# Mutating a nanobody against a DUF6884 protein

The target was a DUF6884 domain-containing protein from Cyanobacteriota, possibly a single domain of it.

Target sequence: MEMKVAVSQVMHMVIAATSYNMGLIACSMSKSQEARRAKELYTGDLFKKSRRYLELMGVRYVILSAKLGVIEPEEIICPYECTLNEMDFIARQGWAQKVASRIQEIEPRGGKLLILAPKRYREFASYLPAQKYELEAPLAGKRIGQQQAWLKHQIQLLQSPATILGVEQ

Starting nanobody (VHH): QVQLVESGGGLVQVGGSLRLSCVVSGSIGFAGRIGWYRQAPGKRREMVADIEIFGNPNYAGSVKGRFTISRDNAKKTSYLQMNNVKPEDTGVYYCRLWRGDDYWGQGTQVTVSS

Modelled complex:
Amino acid sequence: MEMKVAVSQVMHMVIAATSYNMGLIACSMSKSQEARRAKELYTGDLFKKSRRYLELMGVRYVILSAKLGVIEPEEIICPYECTLNEMDFIARQGWAQKVASRIQEIEPRGGKLLILAPKRYREFASYLPAQKYELEAPLAGKRIGQQQAWLKHQIQLLQSPATILGVEQ
Amino acid sequence: QVQLVESGGGLVQVGGSLRLSCVVSGSIGFAGRIGWYRQAPGKRREMVADIEIFGNPNYAGSVKGRFTISRDNAKKTSYLQMNNVKPEDTGVYYCRLWRGDDYWGQGTQVTVSS
Repeated sequence: MEMKVAVSQVMHMVIAATSYNMGLIACSMSKSQEARRAKELYTGDLFKKSRRYLELMGVRYVILSAKLGVIEPEEIICPYECTLNEMDFIARQGWAQKVASRIQEIEPRGGKLLILAPKRYREFASYLPAQKYELEAPLAGKRIGQQQAWLKHQIQLLQSPATILGVEQ
Repeated sequence: QVQLVESGGGLVQVGGSLRLSCVVSGSIGFAGRIGWYRQAPGKRREMVADIEIFGNPNYAGSVKGRFTISRDNAKKTSYLQMNNVKPEDTGVYYCRLWRGDDYWGQGTQVTVSS
């Protein structure tokens, strides 16, 4: 009986530790042809799922853009073409420093950040005070299809009454 | 379709306590960020407290240490426990659910009397 109680306590502790002060989503290459709110401009599947996941978690988020740096989701943005993958190292480091500075302005308390972005879009992390910000990147190490599947599963769990009530699925 | 209903407002003496409730009903789930905003006459609506689906409360500086936000996901309900209330806490308190879009309640009046 002690082992069953201990496992239950560990599971409750893991659930309680899934709180985040800010989410960060990489933009997508595919975009709407018309200006609109940034959260609606990007049409890529991974972006849409990442956005929905954060919204259901109740986590405020910003969007990472190679051209514009940090964008608020409600900000009206014109379509553009720009990617970190086509920048040289110096340009990417300048972008990363600017992004890290902006994040510290938006969330000066520090705390846990949930990052749903490819590796190059996560490089700003090295410019954050490591003792103040804790970063989680649950999509890291997964292939694109695995990332999409993982997000789809999380979204389904967050929409399920059983998960909200604390019953395992 | 979706309805947020606040209750528990009323008259409370300075230094007293009051508990507000917000029940979410309708076709959407309770996932998202739920919280409380307040507006005094002639002033802008301001955030008081909010909380993510599994915790992580956030408070305005003016209420930190005096107010406690919680949520009961099984009951689709958020609570705001107001302790040691002050005259500046007087106003209409609105429940907000954010899940990409915003959903607001109609508000409940809180009046702190000396």

The site centred on a helix end and the adjoining loop, target Glu55 to Tyr61, flanked by the loop around Ser19 and the region near Leu158. Numbering is sequential along each chain, not an antibody scheme. All structures, and all verdicts on whether binding rose, fell or held, came from computation rather than measurement. Each step mutated the incumbent, the best design so far, and was compared with it.

## Step 1: R33K

Binder Arg33, in CDR1, rested against target Gly58 and hydrogen-bonded to its backbone, close to the like-charged target Arg60. Lysine came out behind in the prediction.

It still touched Gly58 but lost the hydrogen bond, and the salt bridge from binder Asp50 to target Arg60 went too, along with CDR2 contacts to target Ser19 and Tyr20. Arginine's longer reach and forked tip probably mattered more than charge alone.

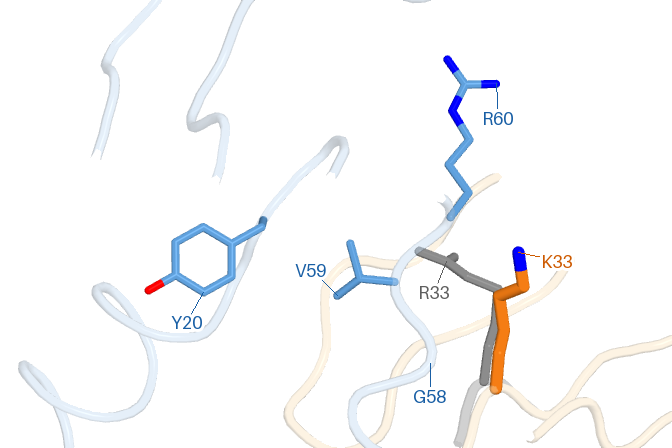
R33K near target Gly58 and Arg60, with the old side chain gray, the new one orange and target residues blue. The close-ups each come from a single predicted structure, whose polar contacts are dashed; a bond that most other predictions lack is treated as absent in the text.

## Step 2: R33G

This mutation removed the side chain with which binder Arg33 reached target Gly58. It was predicted to diminish binding sharply.

The model found no reliable placement for the nanobody. Any relief of repulsion from target Arg60 apparently could not repay the lost packing and hydrogen bond.

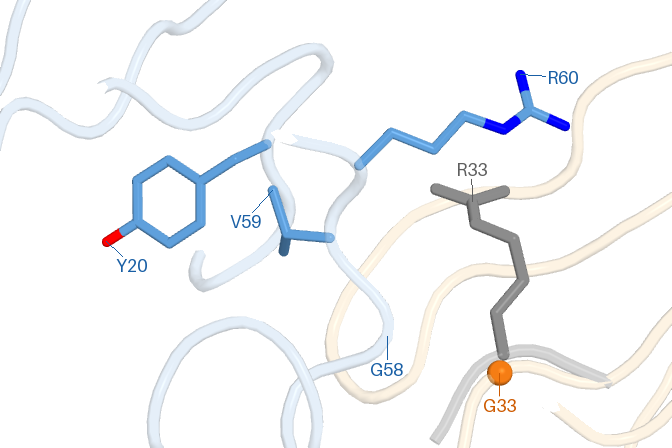
R33G with target Tyr20, Gly58, Val59 and Arg60.

## Step 3: W98I

Binder Trp98, in CDR3, lay across target Glu55, Gly58, Val59 and Tyr61. With isoleucine, the design was far less likely to bind, by the model.

No dependable complex emerged. Isoleucine is hydrophobic too, but a short, branched side chain presumably could not cover the same surface as a broad, flat ring.

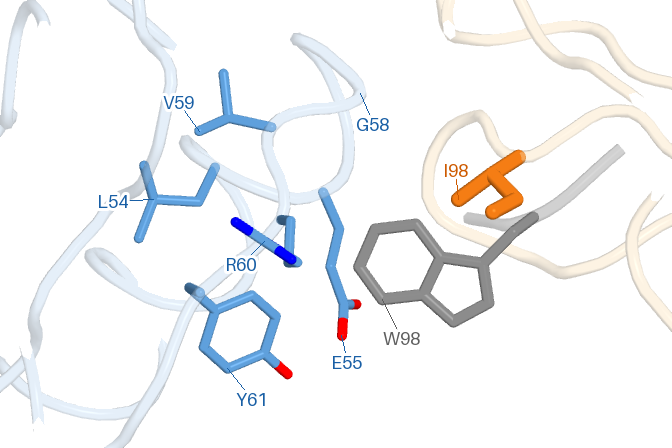
W98I beside target Glu55, Gly58, Val59 and Tyr61.

## Step 4: A31V/G55D

Binder Ala31, in CDR1, sat against target Leu56, while binder Gly55, in CDR2, only grazed target Ser19. The pair was expected to hurt badly.

The binding position became uncertain. Valine may have crowded a snug contact, or aspartate may have brought an unpartnered charge, but the two effects could not be separated.

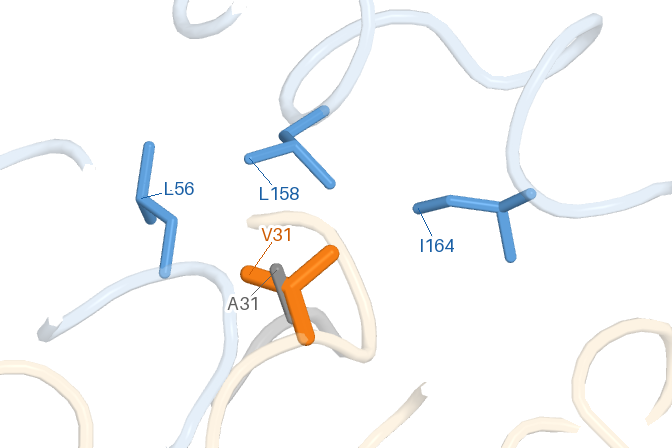
A31V near target Leu56, Leu158 and Ile164.

## Step 5: G100K

Binder Gly100, in CDR3, hydrogen-bonded through its backbone to target Lys39. Lysine here fell far behind in the prediction.

No convincing arrangement remained. A positive side chain beside Lys39 could be repelled, and the loop may also have needed glycine's backbone freedom.

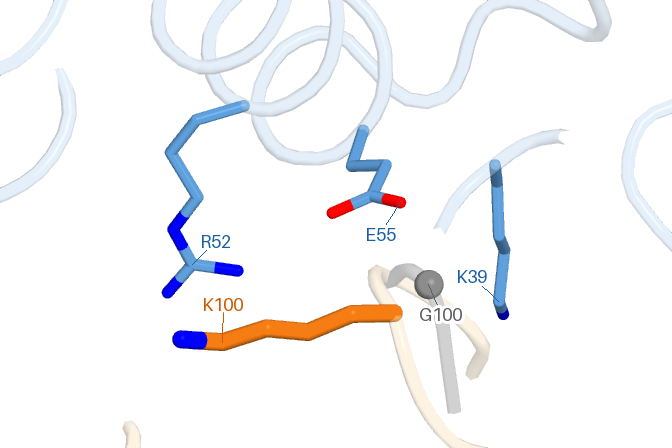
G100K with target Lys39, Arg52 and Glu55.

## Step 6: I53P

Binder Ile53, in CDR2, touched target Met57 and Leu158 and shared a backbone hydrogen bond with Met57. Proline was predicted to boost binding, and this design became the incumbent.

Pro53 kept the Met57 packing but, having no amide hydrogen to donate, gave up that bond. Other CDR2 hydrogen bonds, to target Tyr20, Asn21 and Arg109, also disappeared. The contacts therefore did not explain the gain; proline may have stiffened the loop in a useful shape.

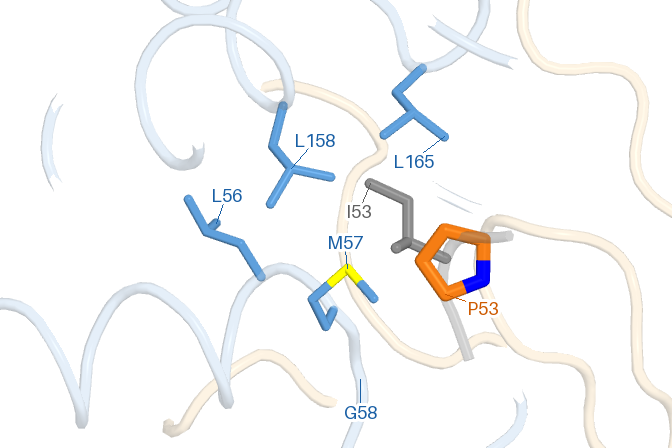
I53P beside target Met57, Leu158 and Leu165.

## Step 7: R33K/R96K

Binder Arg33 now leaned on target Gly58 and Arg60 while still bonding to the Gly58 backbone. Binder Arg96, in CDR3, also lay near Arg60. Replacing both with lysine left the design much less likely to bind, by the model.

The nanobody had no settled position. R33K had already been unfavorable alone, though before Pro53 was present, so the share due to R96K stayed unclear.

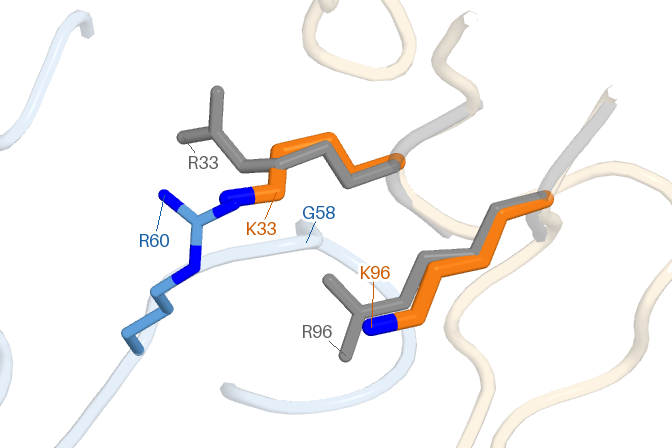
R33K/R96K with target Gly58 and Arg60.

## Step 8: R99I

Binder Arg99, in CDR3, sat near target Arg52, another positive residue. Isoleucine was expected to hurt substantially.

The model could no longer place the binder with confidence, which the old contacts did not explain. Arginine may have suited the nearby acidic target Glu55 or supported its own loop. Like charges close together did not necessarily mark a fault.

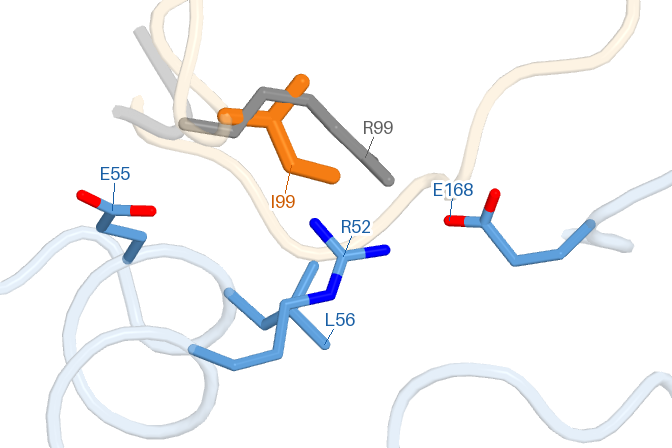
R99I near target Arg52, Glu55 and Leu56.

## Step 9: E52Q

In the incumbent, binder Glu52 in CDR2 merely brushed target Thr18, Ser19, Tyr20 and Met57. Glutamine came out ahead in the prediction and was carried forward with Pro53.

Gln52 settled against target Ser19 and Gly58 and hydrogen-bonded to the Tyr20 backbone, although binder Phe54 lost touch with target Ile15. A neutral amide can both donate and accept hydrogen bonds and costs less to bury than a carboxylate, which probably suited this uncharged patch.

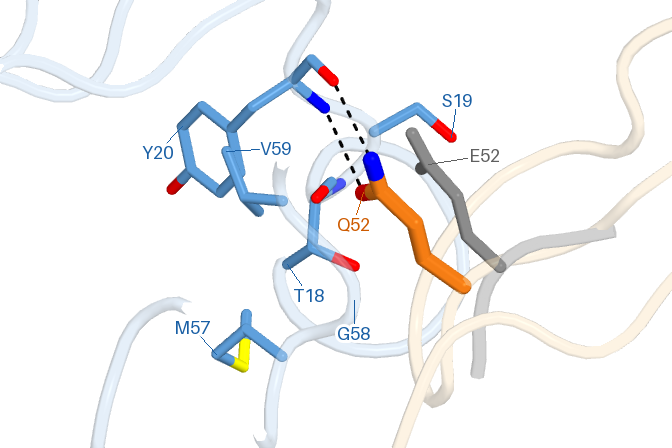
E52Q among target Ser19, Tyr20, Met57 and Gly58.

## Step 10: N56I/R99Y

Binder Asn56, in CDR2, made a backbone hydrogen bond to target Ser19, and binder Arg99 remained near target Arg52. Together the mutations were predicted to diminish binding greatly.

No trustworthy complex was found. Losing Arg99 again was a plausible cause, but branched isoleucine could also have distorted CDR2.

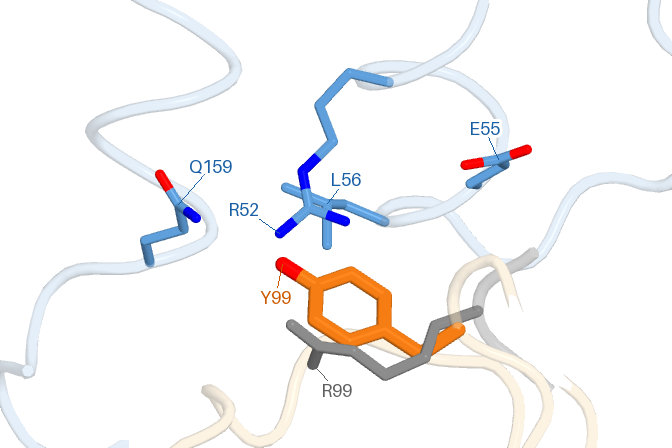
R99Y with target Arg52, Glu55, Leu56 and Gln159.

## Step 11: G32S/N56S

Binder Gly32, in CDR1, was hydrogen-bonded backbone to backbone with target Leu56, while binder Asn56 held target Ser19. The double serine variant came out far behind in the prediction.

Its placement was unreliable. Even a small side chain might obstruct the close backbone approach at position 32, though N56S could equally have been responsible.

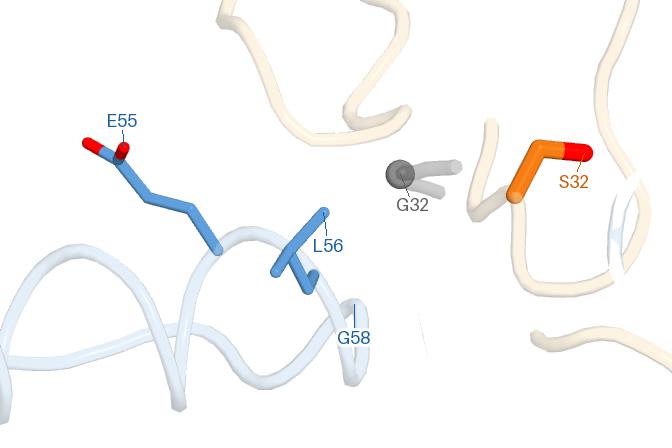
G32S beside target Glu55, Leu56 and Gly58.

## Step 12: G29N/G55A

Binder Gly29, in CDR1, had no lasting contact with the target, and binder Gly55 skimmed target Thr18 and Ser19. This pair was expected to help, and both mutations joined the incumbent.

Asn29 reached target Gln159, and Ala55 rested on target Ser19. Binder Pro53 gained contact with target Leu165, and binder Phe54 formed a backbone hydrogen bond with that leucine while leaving target Ile164. Binder Asn56 switched its backbone bond from target Ser19 to Ala17. Replacing two glycines may have steadied the loops and filled small gaps, but neither mutation could be credited alone.

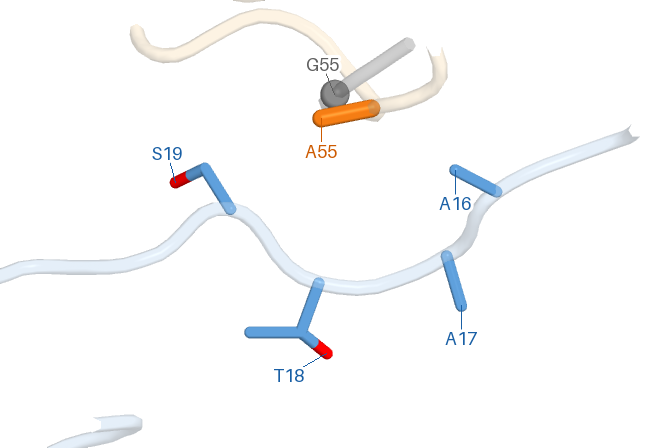
G55A with target Ala16, Ala17, Thr18 and Ser19.

## Step 13: P53V

Binder Pro53 now nestled against target Met57, Leu158 and Leu165. Valine made the design less likely to bind, by the model.

Val53 restored the backbone bond to Met57 but lost both leucines, and the nanobody shifted. Binder Asn29 gained hydrogen bonds to the backbone of target Leu158 and Gln159, whereas binder Phe54 lost target Thr163 and its bond to Leu165. Proline had now outranked both isoleucine and valine, suggesting that loop shape counted for more than the Met57 bond.

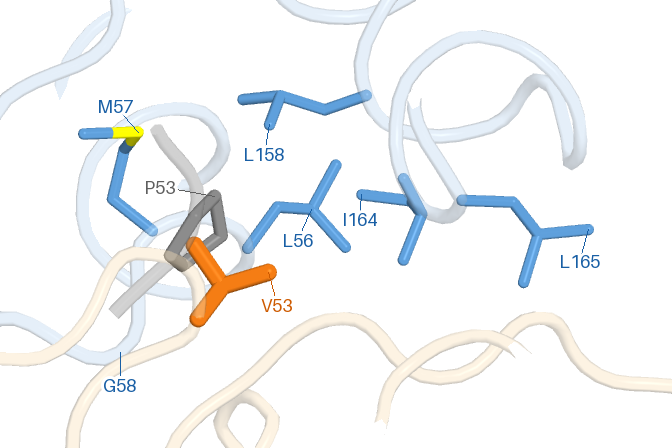
P53V near target Met57, Leu158 and Leu165.

## Step 14: N29L/G100R

Binder Asn29 touched target Gln159, and binder Gly100 retained its backbone bond to target Lys39. The prediction put this combination far behind.

No well-defined complex resulted. Arginine at position 100 echoed the earlier lysine, consistent with repulsion or lost flexibility, but leucine's contribution was unknown.

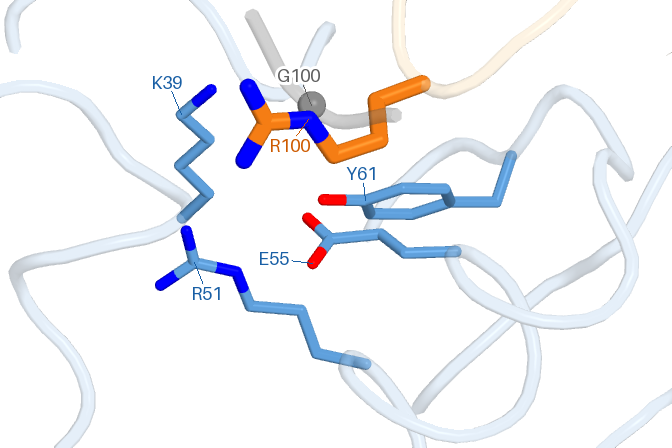
G100R with target Lys39, Arg51, Glu55 and Tyr61.

## Step 15: F54L/N56V

Binder Phe54 sat among target Val14, Met57, Leu157, Leu158, Thr163 and Leu165, with a backbone bond to Leu165. Binder Asn56 bonded to the backbone of target Ala17. These mutations were predicted to diminish binding markedly.

Leu54 touched only target Ile15, and Val56 just skirted target Ala16 and Ser19. Binder Pro53 and framework Asn73 also lost target Leu165. Leucine probably underfilled the hydrophobic pocket, although valine may have helped dislodge the loop.

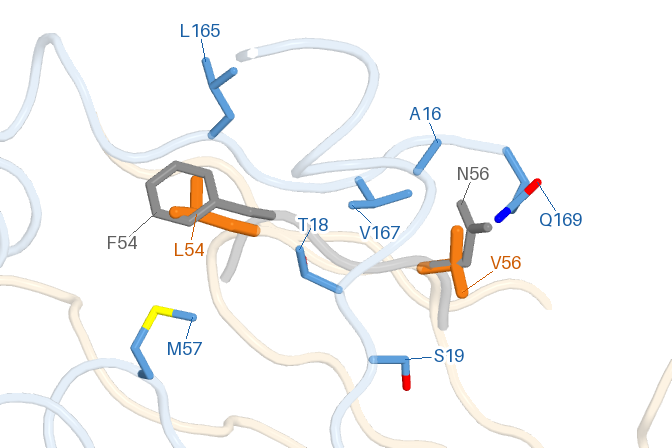
F54L/N56V near target Ala16, Ser19, Met57 and Leu165.

## The final design

The best design came from step 12 and carried G29N/E52Q/I53P/G55A. It came out far ahead of the start in the prediction, with a confidently modelled interface.

Final sequence: QVQLVESGGGLVQVGGSLRLSCVVSGSINFAGRIGWYRQAPGKRREMVADIQPFANPNYAGSVKGRFTISRDNAKKTSYLQMNNVKPEDTGVYYCRLWRGDDYWGQGTQVTVSS

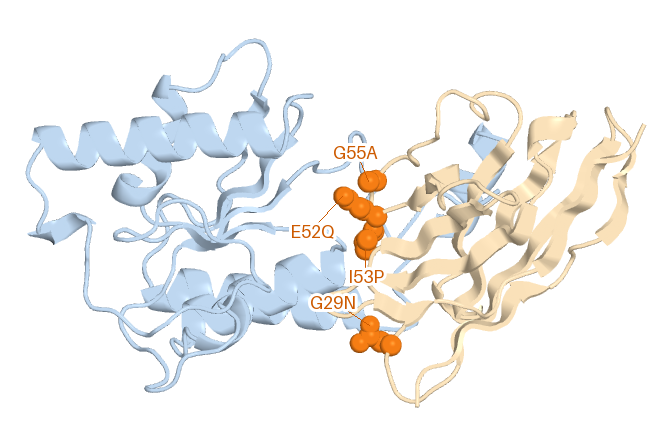
The final complex, with the target pale blue, the binder pale orange and side chains that differ from the start as orange spheres.

## What this target wants from a binder

The predictions favored a firm hold on target Glu55 to Tyr61, with a broad aromatic ring at binder position 98 and arginine at 33 to reach the Gly58 backbone. They also favored keeping binder Arg99 and Gly100. Small binder residues at 31 and 32 fitted against target Leu56, though they were only varied alongside other mutations.

In CDR2, the model preferred neutral glutamine at 52 beside target Ser19 and Tyr20, and rigid proline at 53 against target Met57. Binder Phe54 filled the hydrophobic pocket around target Met57, Leu158 and Leu165, while binder Asn56 supplied a backbone bond; neither was tested alone. Binder Asn29 and Ala55 were favored as a pair.

The changes to avoid, by these predictions, were shrinking binder Trp98 or Arg33, putting a positive side chain at 100 near target Lys39, and trading binder Arg99 for a hydrophobic residue merely to remove a like-charge pair. Extra hydrogen bonds were not enough when they came at the expense of CDR2's fit.